# Mutating a minibinder against bacterial RNase P protein

The target was the protein component of bacterial ribonuclease P, the enzyme that trims the 5′ ends of precursor tRNAs. The site was a strongly basic surface of helices, strands and loops, with some exposed hydrophobic side chains.

Target sequence: MERLQSHRDFVTVLKRRRKAGGKDIVVHYLVPDDHHDDDDRTVHRRLGLAVSKSVGHAVTRNTVKRRFRVLARAHEDLLPAHCDIVLRAKPSAATASFASLDQQIAKAFATVAHKVAEA

Starting binder, a helical design of 93 residues: NNFNKKELIKELEKLIRDYFDAHSDEGPSEEQIREEKEFLKDIQEASEKDLRKLLNILSHSDKKINETGDPKYDVEMFEALSELSEKMKKKRQ

A model of the two together, with the target as the first chain:
């Protein structure tokens, strides 16, 4: 799973207004419309994190970011093969357990895959 | 507000850095570093009038993102910064 490289990429995902939520998180998603990348055997997934000051101080925000990155990579295979994702922390993510975030991220990613399949 | 130009720049630098920190993970990418540096350069060169307009937009959106978590305020912040950056690029040509 690669990173969103620019803030314009974040904005592009957020403007699509497609999401799947959990108690402490929101997953924004976009499926790129790229006809040059037509090899169905390839995987191209990009991740951006959004953890604002509403979550807490810098140490707390960095902890949430590390948990999000670890857990998103652990559940990457639940996502469509080609997608851009922004994983946003709600303020309550600061006090959520690692196990709770694990379950929420897995469920949200499965929901994204289901919604993309229905489109 | 009654901020002079130096104070406007200081407040905007804080808001810009907070915005980029919120959208990075294990540190910023090279592109994110370049984007942040360009915005910080733009506010140093902008007119006081443009800085006051930008500060009003960014302060409002920052408050609202912290209160609501609604991503439209992230979009508003980035678009306001991009609009200033485009204005400054034309001025340099």
């Amino acid at each position: 799973m690669e990173r969103l490289q620019s803030h314009r990429d974040f904005v592009t995902v957020l403007k699509r207004r497609r999401k799947a939520g959990g108690k402490d998180i929101v997953v924004h998603y976009l499926v790129p419309d790229d006809h040059h990348d037509d090899d169905d055997r390839t995987v191209h997934r990009r991740l951006g994190l959004a953890v604002s000051k509403s979550v807490g101080h810098a140490v707390t925000r960095n902890t949430v970011k590390r948990r999000f990155r670890v857990l998103a990579r652990a559940h990457e295979d639940l996502l469509p093969a080609h997608c851009d994702i922004v994983l946003r922390a709600k303020p309550s993510a600061a006090t959520a357990s690692f196990a709770s975030l694990d379950q929420q991220i897995a469920k949200a990613f499965a929901t994204v895959a289901h919604k993309v399949a229905e489109a | 507000n009654n901020f002079n130009k130096k104070e406007l720049i200081k407040e905007l630098e804080k808001l810009i850095r907070d915005y980029f920190d919120a959208h990075s993970d294990e540190g910023p990418s090279e592109e994110q570093i370049r984007e942040e540096k360009e915005f910080l350069k733009d506010i140093q060169e902008a007119s006081e009038k443009d800085l006051r307009k930008l500060l009003n937009i960014l302060s409002h959106s920052d408050k609202k993102i912290n209160e609501t978590g609604d991503p439209k305020y992230d979009v508003e912040m980035f678009e306001a910064l991009s609009e200033l950056s485009e204005k400054m690029k034309k001025k340099r040509q």

All structures here were modelled, and each effect on binding was judged from a prediction of the interface, with nothing measured. Each mutant was built on the best binder so far, called the reference.

## The acidic loop and the helical contacts

D25→G removed a binder loop aspartate that formed a salt bridge with target R3 and lay against L49 and R69. Predicted binding was essentially unchanged, and the starting design remained the reference. Glycine made only a backbone hydrogen bond to target K65, suggesting that this carboxylate was dispensable.

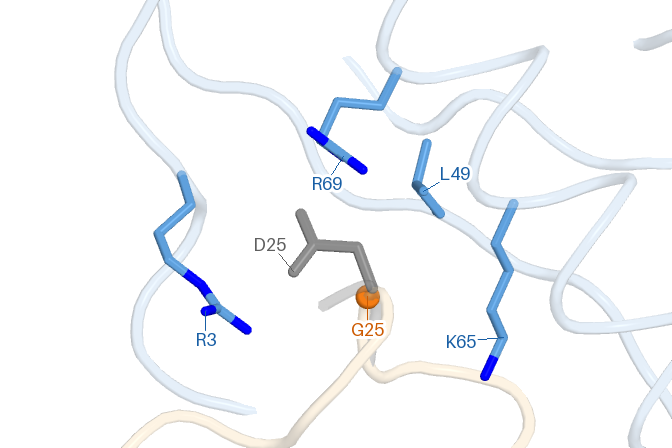
D25→G near target R3, L49, K65 and R69, with the old side chain in gray, the new in orange and target residues in blue. These views use one predicted model apiece and draw its polar contacts as dashes; the discussion ignores those that don't recur across predictions.

In G27→N/E31→Q/S82→D, the loop glycine had bonded through its backbone to target R3, the helix 2 glutamate had rested on Q5 and S6, and the helix 4 serine had grazed R8. The mutant was predicted to strengthen binding and became the reference. Binder N27 and Q31 kept the old contacts, while D82 formed a salt bridge with target R8 and binder E26 gained one with target R66. Better charge pairing is a plausible reason, though no mutation was isolated.

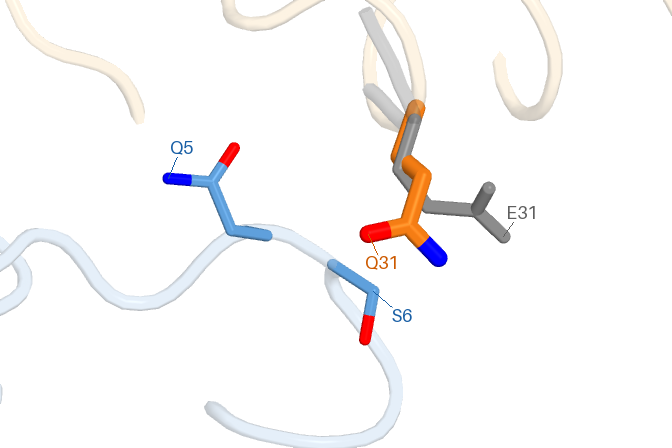
E31→Q beside target Q5 and S6.

I65→K/V75→L/F78→L changed an isoleucine that brushed target R88, a valine against V11 and K15, and a phenylalanine covering H7, R8 and V11. Binding was predicted to weaken. The new lysine found no stable partner, and binder L75 added target L14, but binder L78 no longer reached target R8. Losing the ring, or placing a positive charge near an arginine, may have been responsible.

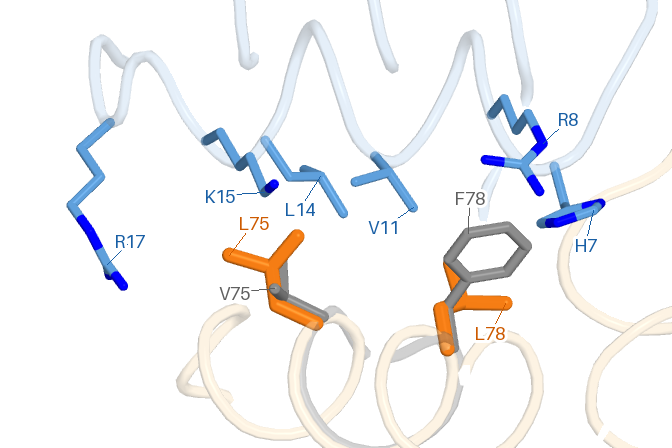
V75→L and F78→L among target H7, R8, V11, L14, K15 and R17.

Q32→F replaced a helix 2 glutamine that lay against target H7. This was predicted to weaken binding. The ring contacted target S6, H7 and F10, while binder E26 lost touch with target N62. The contacts offer no clear explanation.

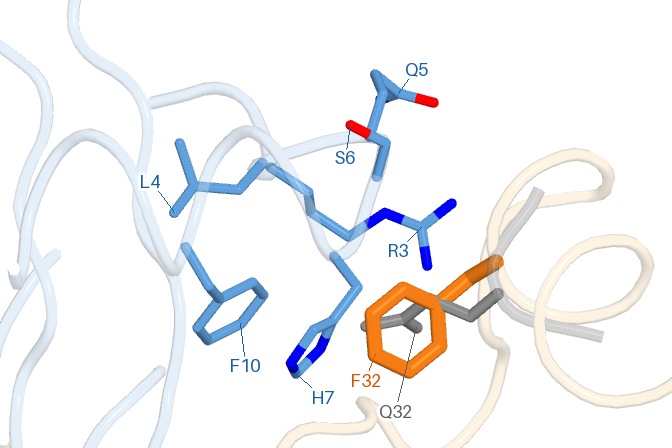
Q32→F beside target residues R3 through H7 and F10.

S29→D/Q31→M/V75→T altered a serine bonded to the backbone of target Q5, the glutamine against Q5 and S6, and the valine against V11 and K15. Predicted binding weakened sharply. The aspartate still bonded to target Q5, but methionine lost S6 and threonine lost V11. A hydroxyl may suit that hydrophobic patch poorly, though any of the mutations could have contributed.

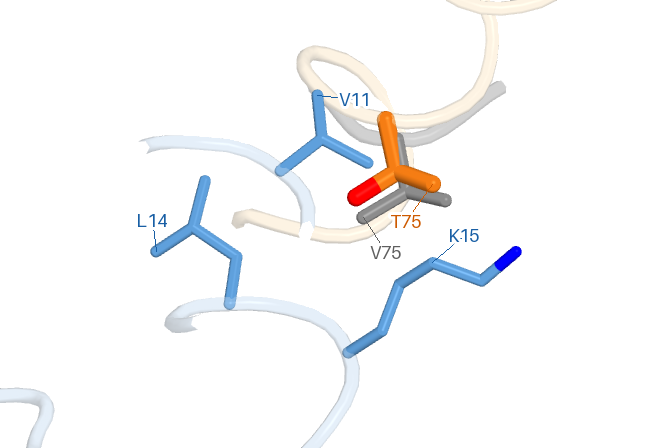
V75→T facing target V11, L14 and K15.

E26→D shortened the loop glutamate that lay along target N62 and R66 and formed a salt bridge with the latter. The prediction was for weaker binding. Aspartate paired with target R69 instead, and neighbouring binder D25 lost its packing against target R3. Since the charge was preserved, reach probably mattered.

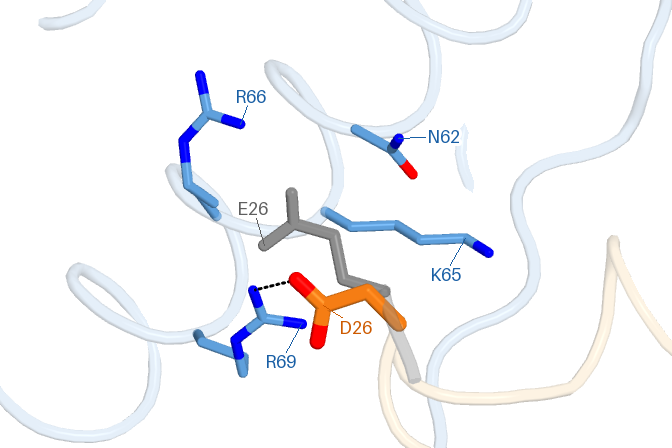
E26→D among target N62, K65, R66 and R69.

S29→Y/N66→R/E79→Q replaced the serine bonded to target Q5, an asparagine against S54, and a glutamate paired with K15. Together they were predicted to weaken binding greatly. Tyrosine contacted target R3 and Q5, but the new arginine only skimmed K53 and the glutamine only skimmed K15. Losing a salt bridge while adding positive charge against a basic surface could explain this, although the tyrosine may share the blame.

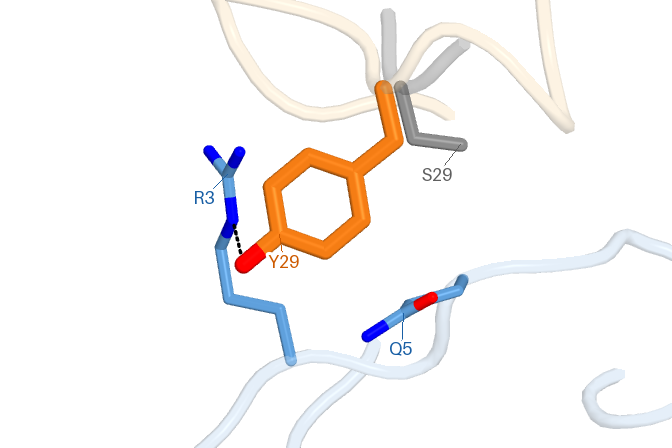
S29→Y beside target R3 and Q5.

## Around target H7 and R88

Y19→K exchanged a helix 1 tyrosine that leaned on target H7. It was predicted to strengthen binding, and this mutant became the reference. Lysine made no lasting target contact. Binder H23 and Q32 also left target H7, while binder F39 and D82 engaged it, the aspartate through a hydrogen bond. Removing the tyrosine may have let the histidine settle among better partners.

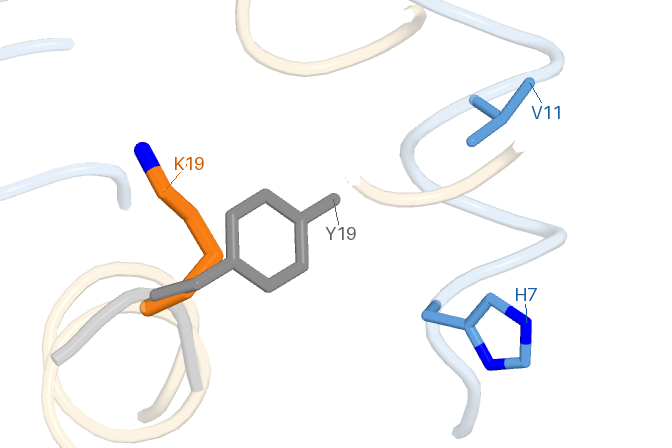
Y19→K near target H7 and V11.

F78→Q took away the helix 4 ring that covered target H7 and V11. On its own, it was predicted to weaken binding severely. Glutamine retained only target V11, and the side chain of target H7 lost its hydrogen bonds to binder E35 and D82, along with its contact with F39. The phenylalanine apparently supported that whole cluster.

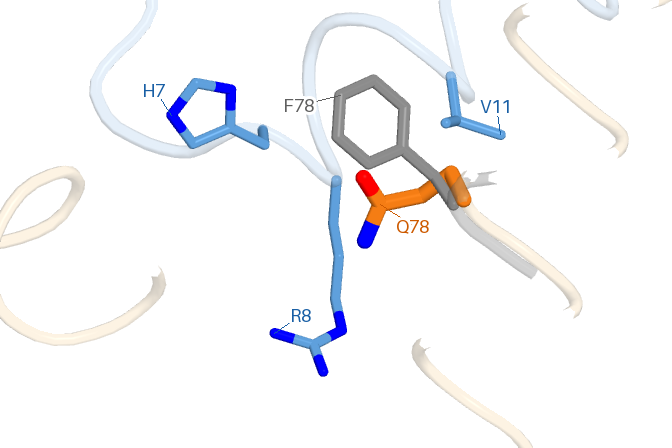
F78→Q facing target H7, R8 and V11.

I65→F enlarged the helix 3 residue that brushed target R88. Predicted binding hardly moved, so the reference stayed. The ring did settle against the arginine, but this contact seemed to add little.

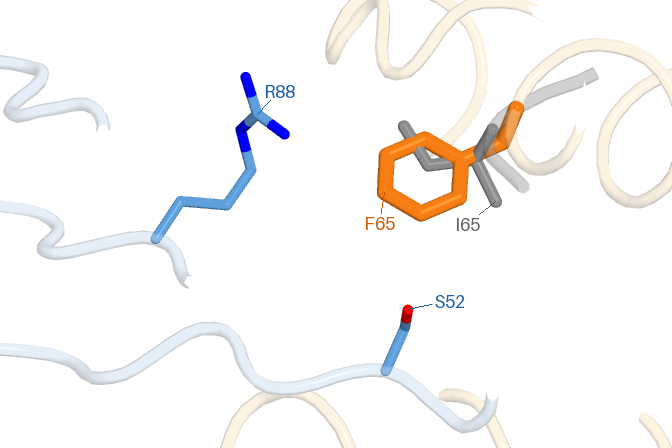
I65→F near target S52 and R88.

Q32→F was then tried on the reference carrying K19, where the glutamine only grazed target Q5 and F10. This time the predicted effect on binding was neutral. The new residue contacted target S6, H7 and F10 and made a backbone hydrogen bond with Q5, while binder D25 lost its salt bridge to target R3. Gains and losses may have cancelled, and the earlier penalty apparently depended on the surrounding binder residues.

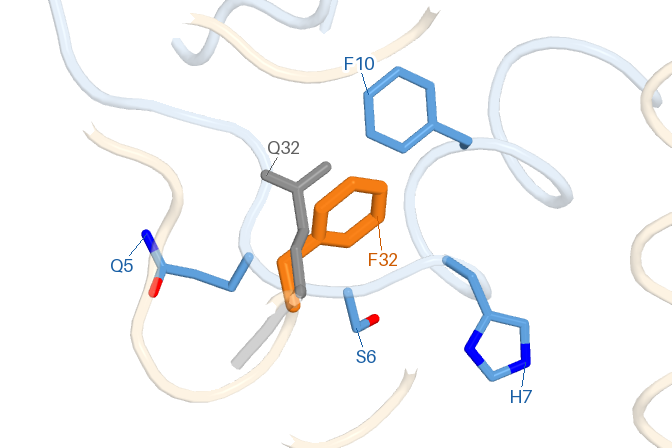
Q32→F among target Q5, S6, H7 and F10.

K6→E/Q32→F/G69→P combined that mutation with changes to a lysine lacking any stable target contact and a loop glycine that just reached target R88. No appreciable change in binding was predicted. The phenylalanine behaved as before, and neither the glutamate nor the proline engaged the target, which probably explains why they added nothing evident.

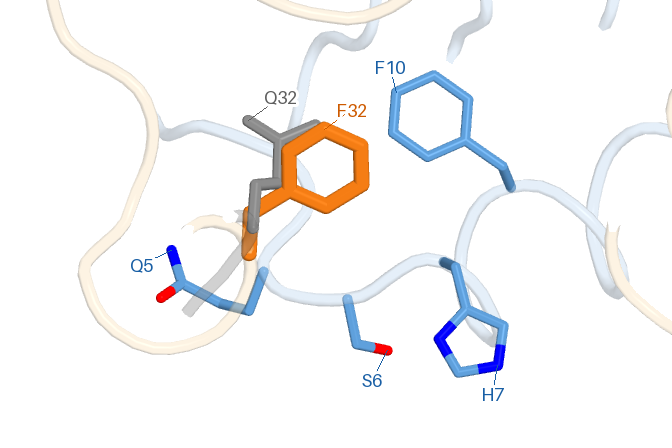
Q32→F with target Q5, S6, H7 and F10.

E35→S trimmed a helix 2 glutamate that lay against target S6 and H7 and hydrogen-bonded to both the backbone and side chain of H7. Binding was predicted to stay about level, and the reference was kept. Serine made only glancing contact with the histidine, so those bonds were seemingly worth little overall.

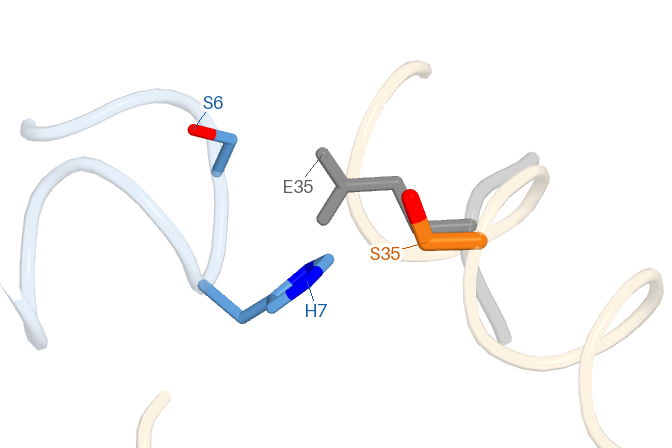
E35→S beside target S6 and H7.

S24→Q/E35→T/F78→H changed a serine whose backbone bonded to target K65, that same glutamate, and the phenylalanine over target H7 and V11. A large weakening of binding was predicted. Glutamine kept the backbone bond and threonine touched target H7. The new histidine contacted target H7 and V11 and bonded to H7, while binder E26 lost packing against target N62 and R66. Given the glutamine result at position 78, a polar ring there is the likeliest culprit, though it was not tested alone.

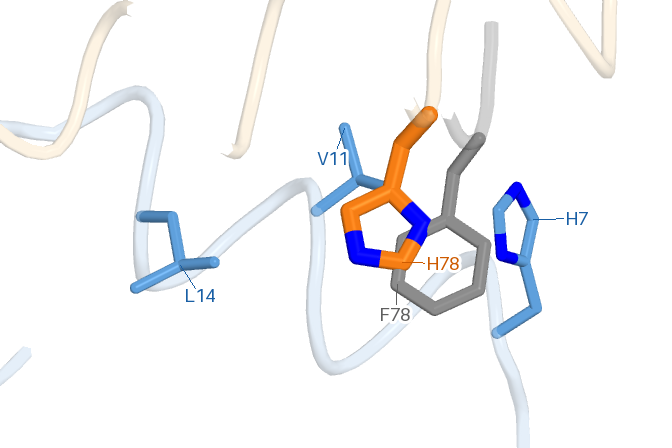
F78→H facing target H7, V11 and L14.

D18→L/Q32→M/I65→E replaced an aspartate paired with target K53, the glutamine grazing Q5 and F10, and the isoleucine near R88. Predicted binding was much the same, and the mutant was not carried forward. Leucine gave up the salt bridge to target K53, methionine lay against Q5 and S6, and glutamate paired with R88. The new ion pair may have offset losses elsewhere.

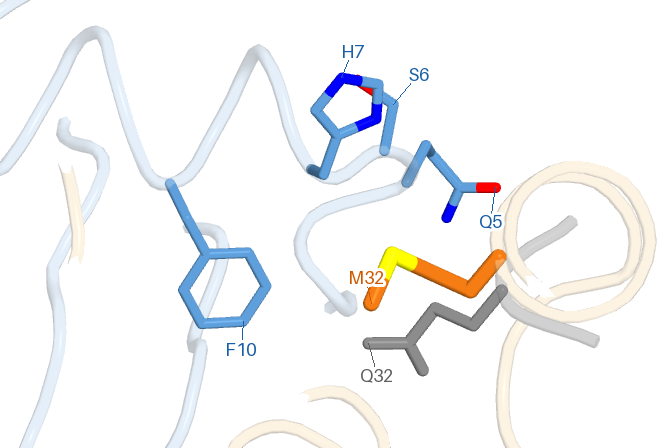
Q32→M among target Q5, S6, H7 and F10.

H23→L/S29→D/E35→L altered a histidine against target F10, the serine bonded to the Q5 backbone, and the glutamate bonded to H7. The combination was predicted to weaken binding markedly. Binder L23 contacted target F10 and A50, but D29 lost Q5 and L35 kept only S6. Binder D21 also lost its salt bridge to target K65. Because serine was tolerated at position 35, the missing glutamate alone seems an unlikely explanation.

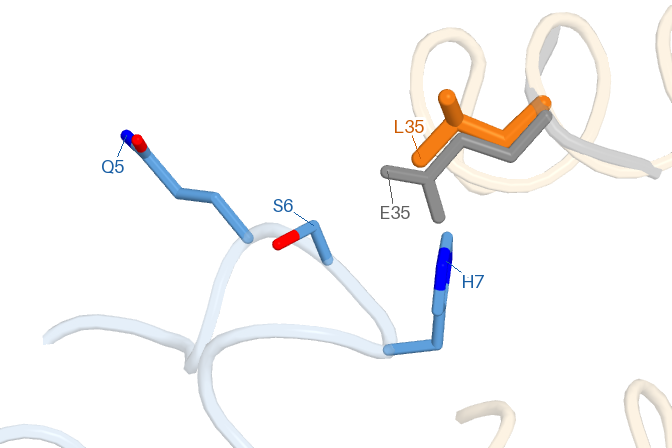
E35→L beside target Q5, S6 and H7.

## What the target wants

The best design carried Y19→K/G27→N/E31→Q/S82→D. It was predicted to bind far more strongly than the start, with a confidently modelled interface.

Final sequence: NNFNKKELIKELEKLIRDKFDAHSDENPSEQQIREEKEFLKDIQEASEKDLRKLLNILSHSDKKINETGDPKYDVEMFEALDELSEKMKKKRQ

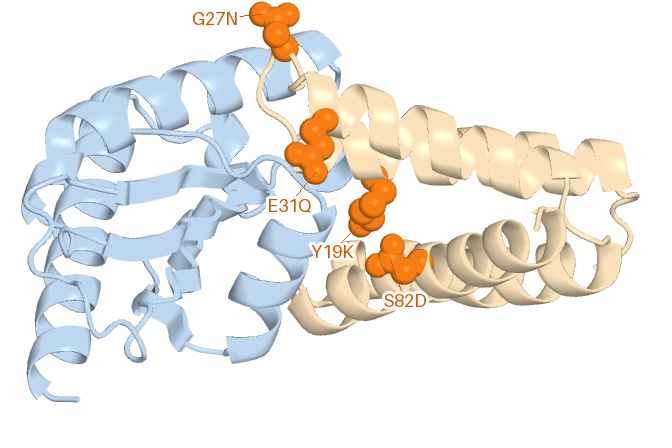
The final complex, with the target in pale blue, the binder in pale orange and the side chains that differ from the start as orange spheres.

The predictions favored a hydrophobic patch flanked by acidic residues. The clearest preference was for phenylalanine at binder position 78, over target H7 and V11, with binder V75 and P71 extending the patch toward target L14. Target H7 was best accommodated by binder F39, F78 and D82, with lysine rather than tyrosine at position 19.

Among the acids, the predictions favored the longer glutamate at binder position 26, reaching target R66. The best model also paired binder D21 with target R61 and K65, E79 with K15, D74 with R88, and D82 with R8, although these were not tested individually. Binder D25 and E35 could each be trimmed with little predicted cost, and larger hydrophobic residues at positions 32 and 65 brought no gain.

The predictions argued most clearly against a polar residue at binder position 78 or a shorter acid at 26. Replacing binder S29, putting threonine at 75 and adding positive charge at 65 or 66 also deserve caution, though these appeared only in combinations.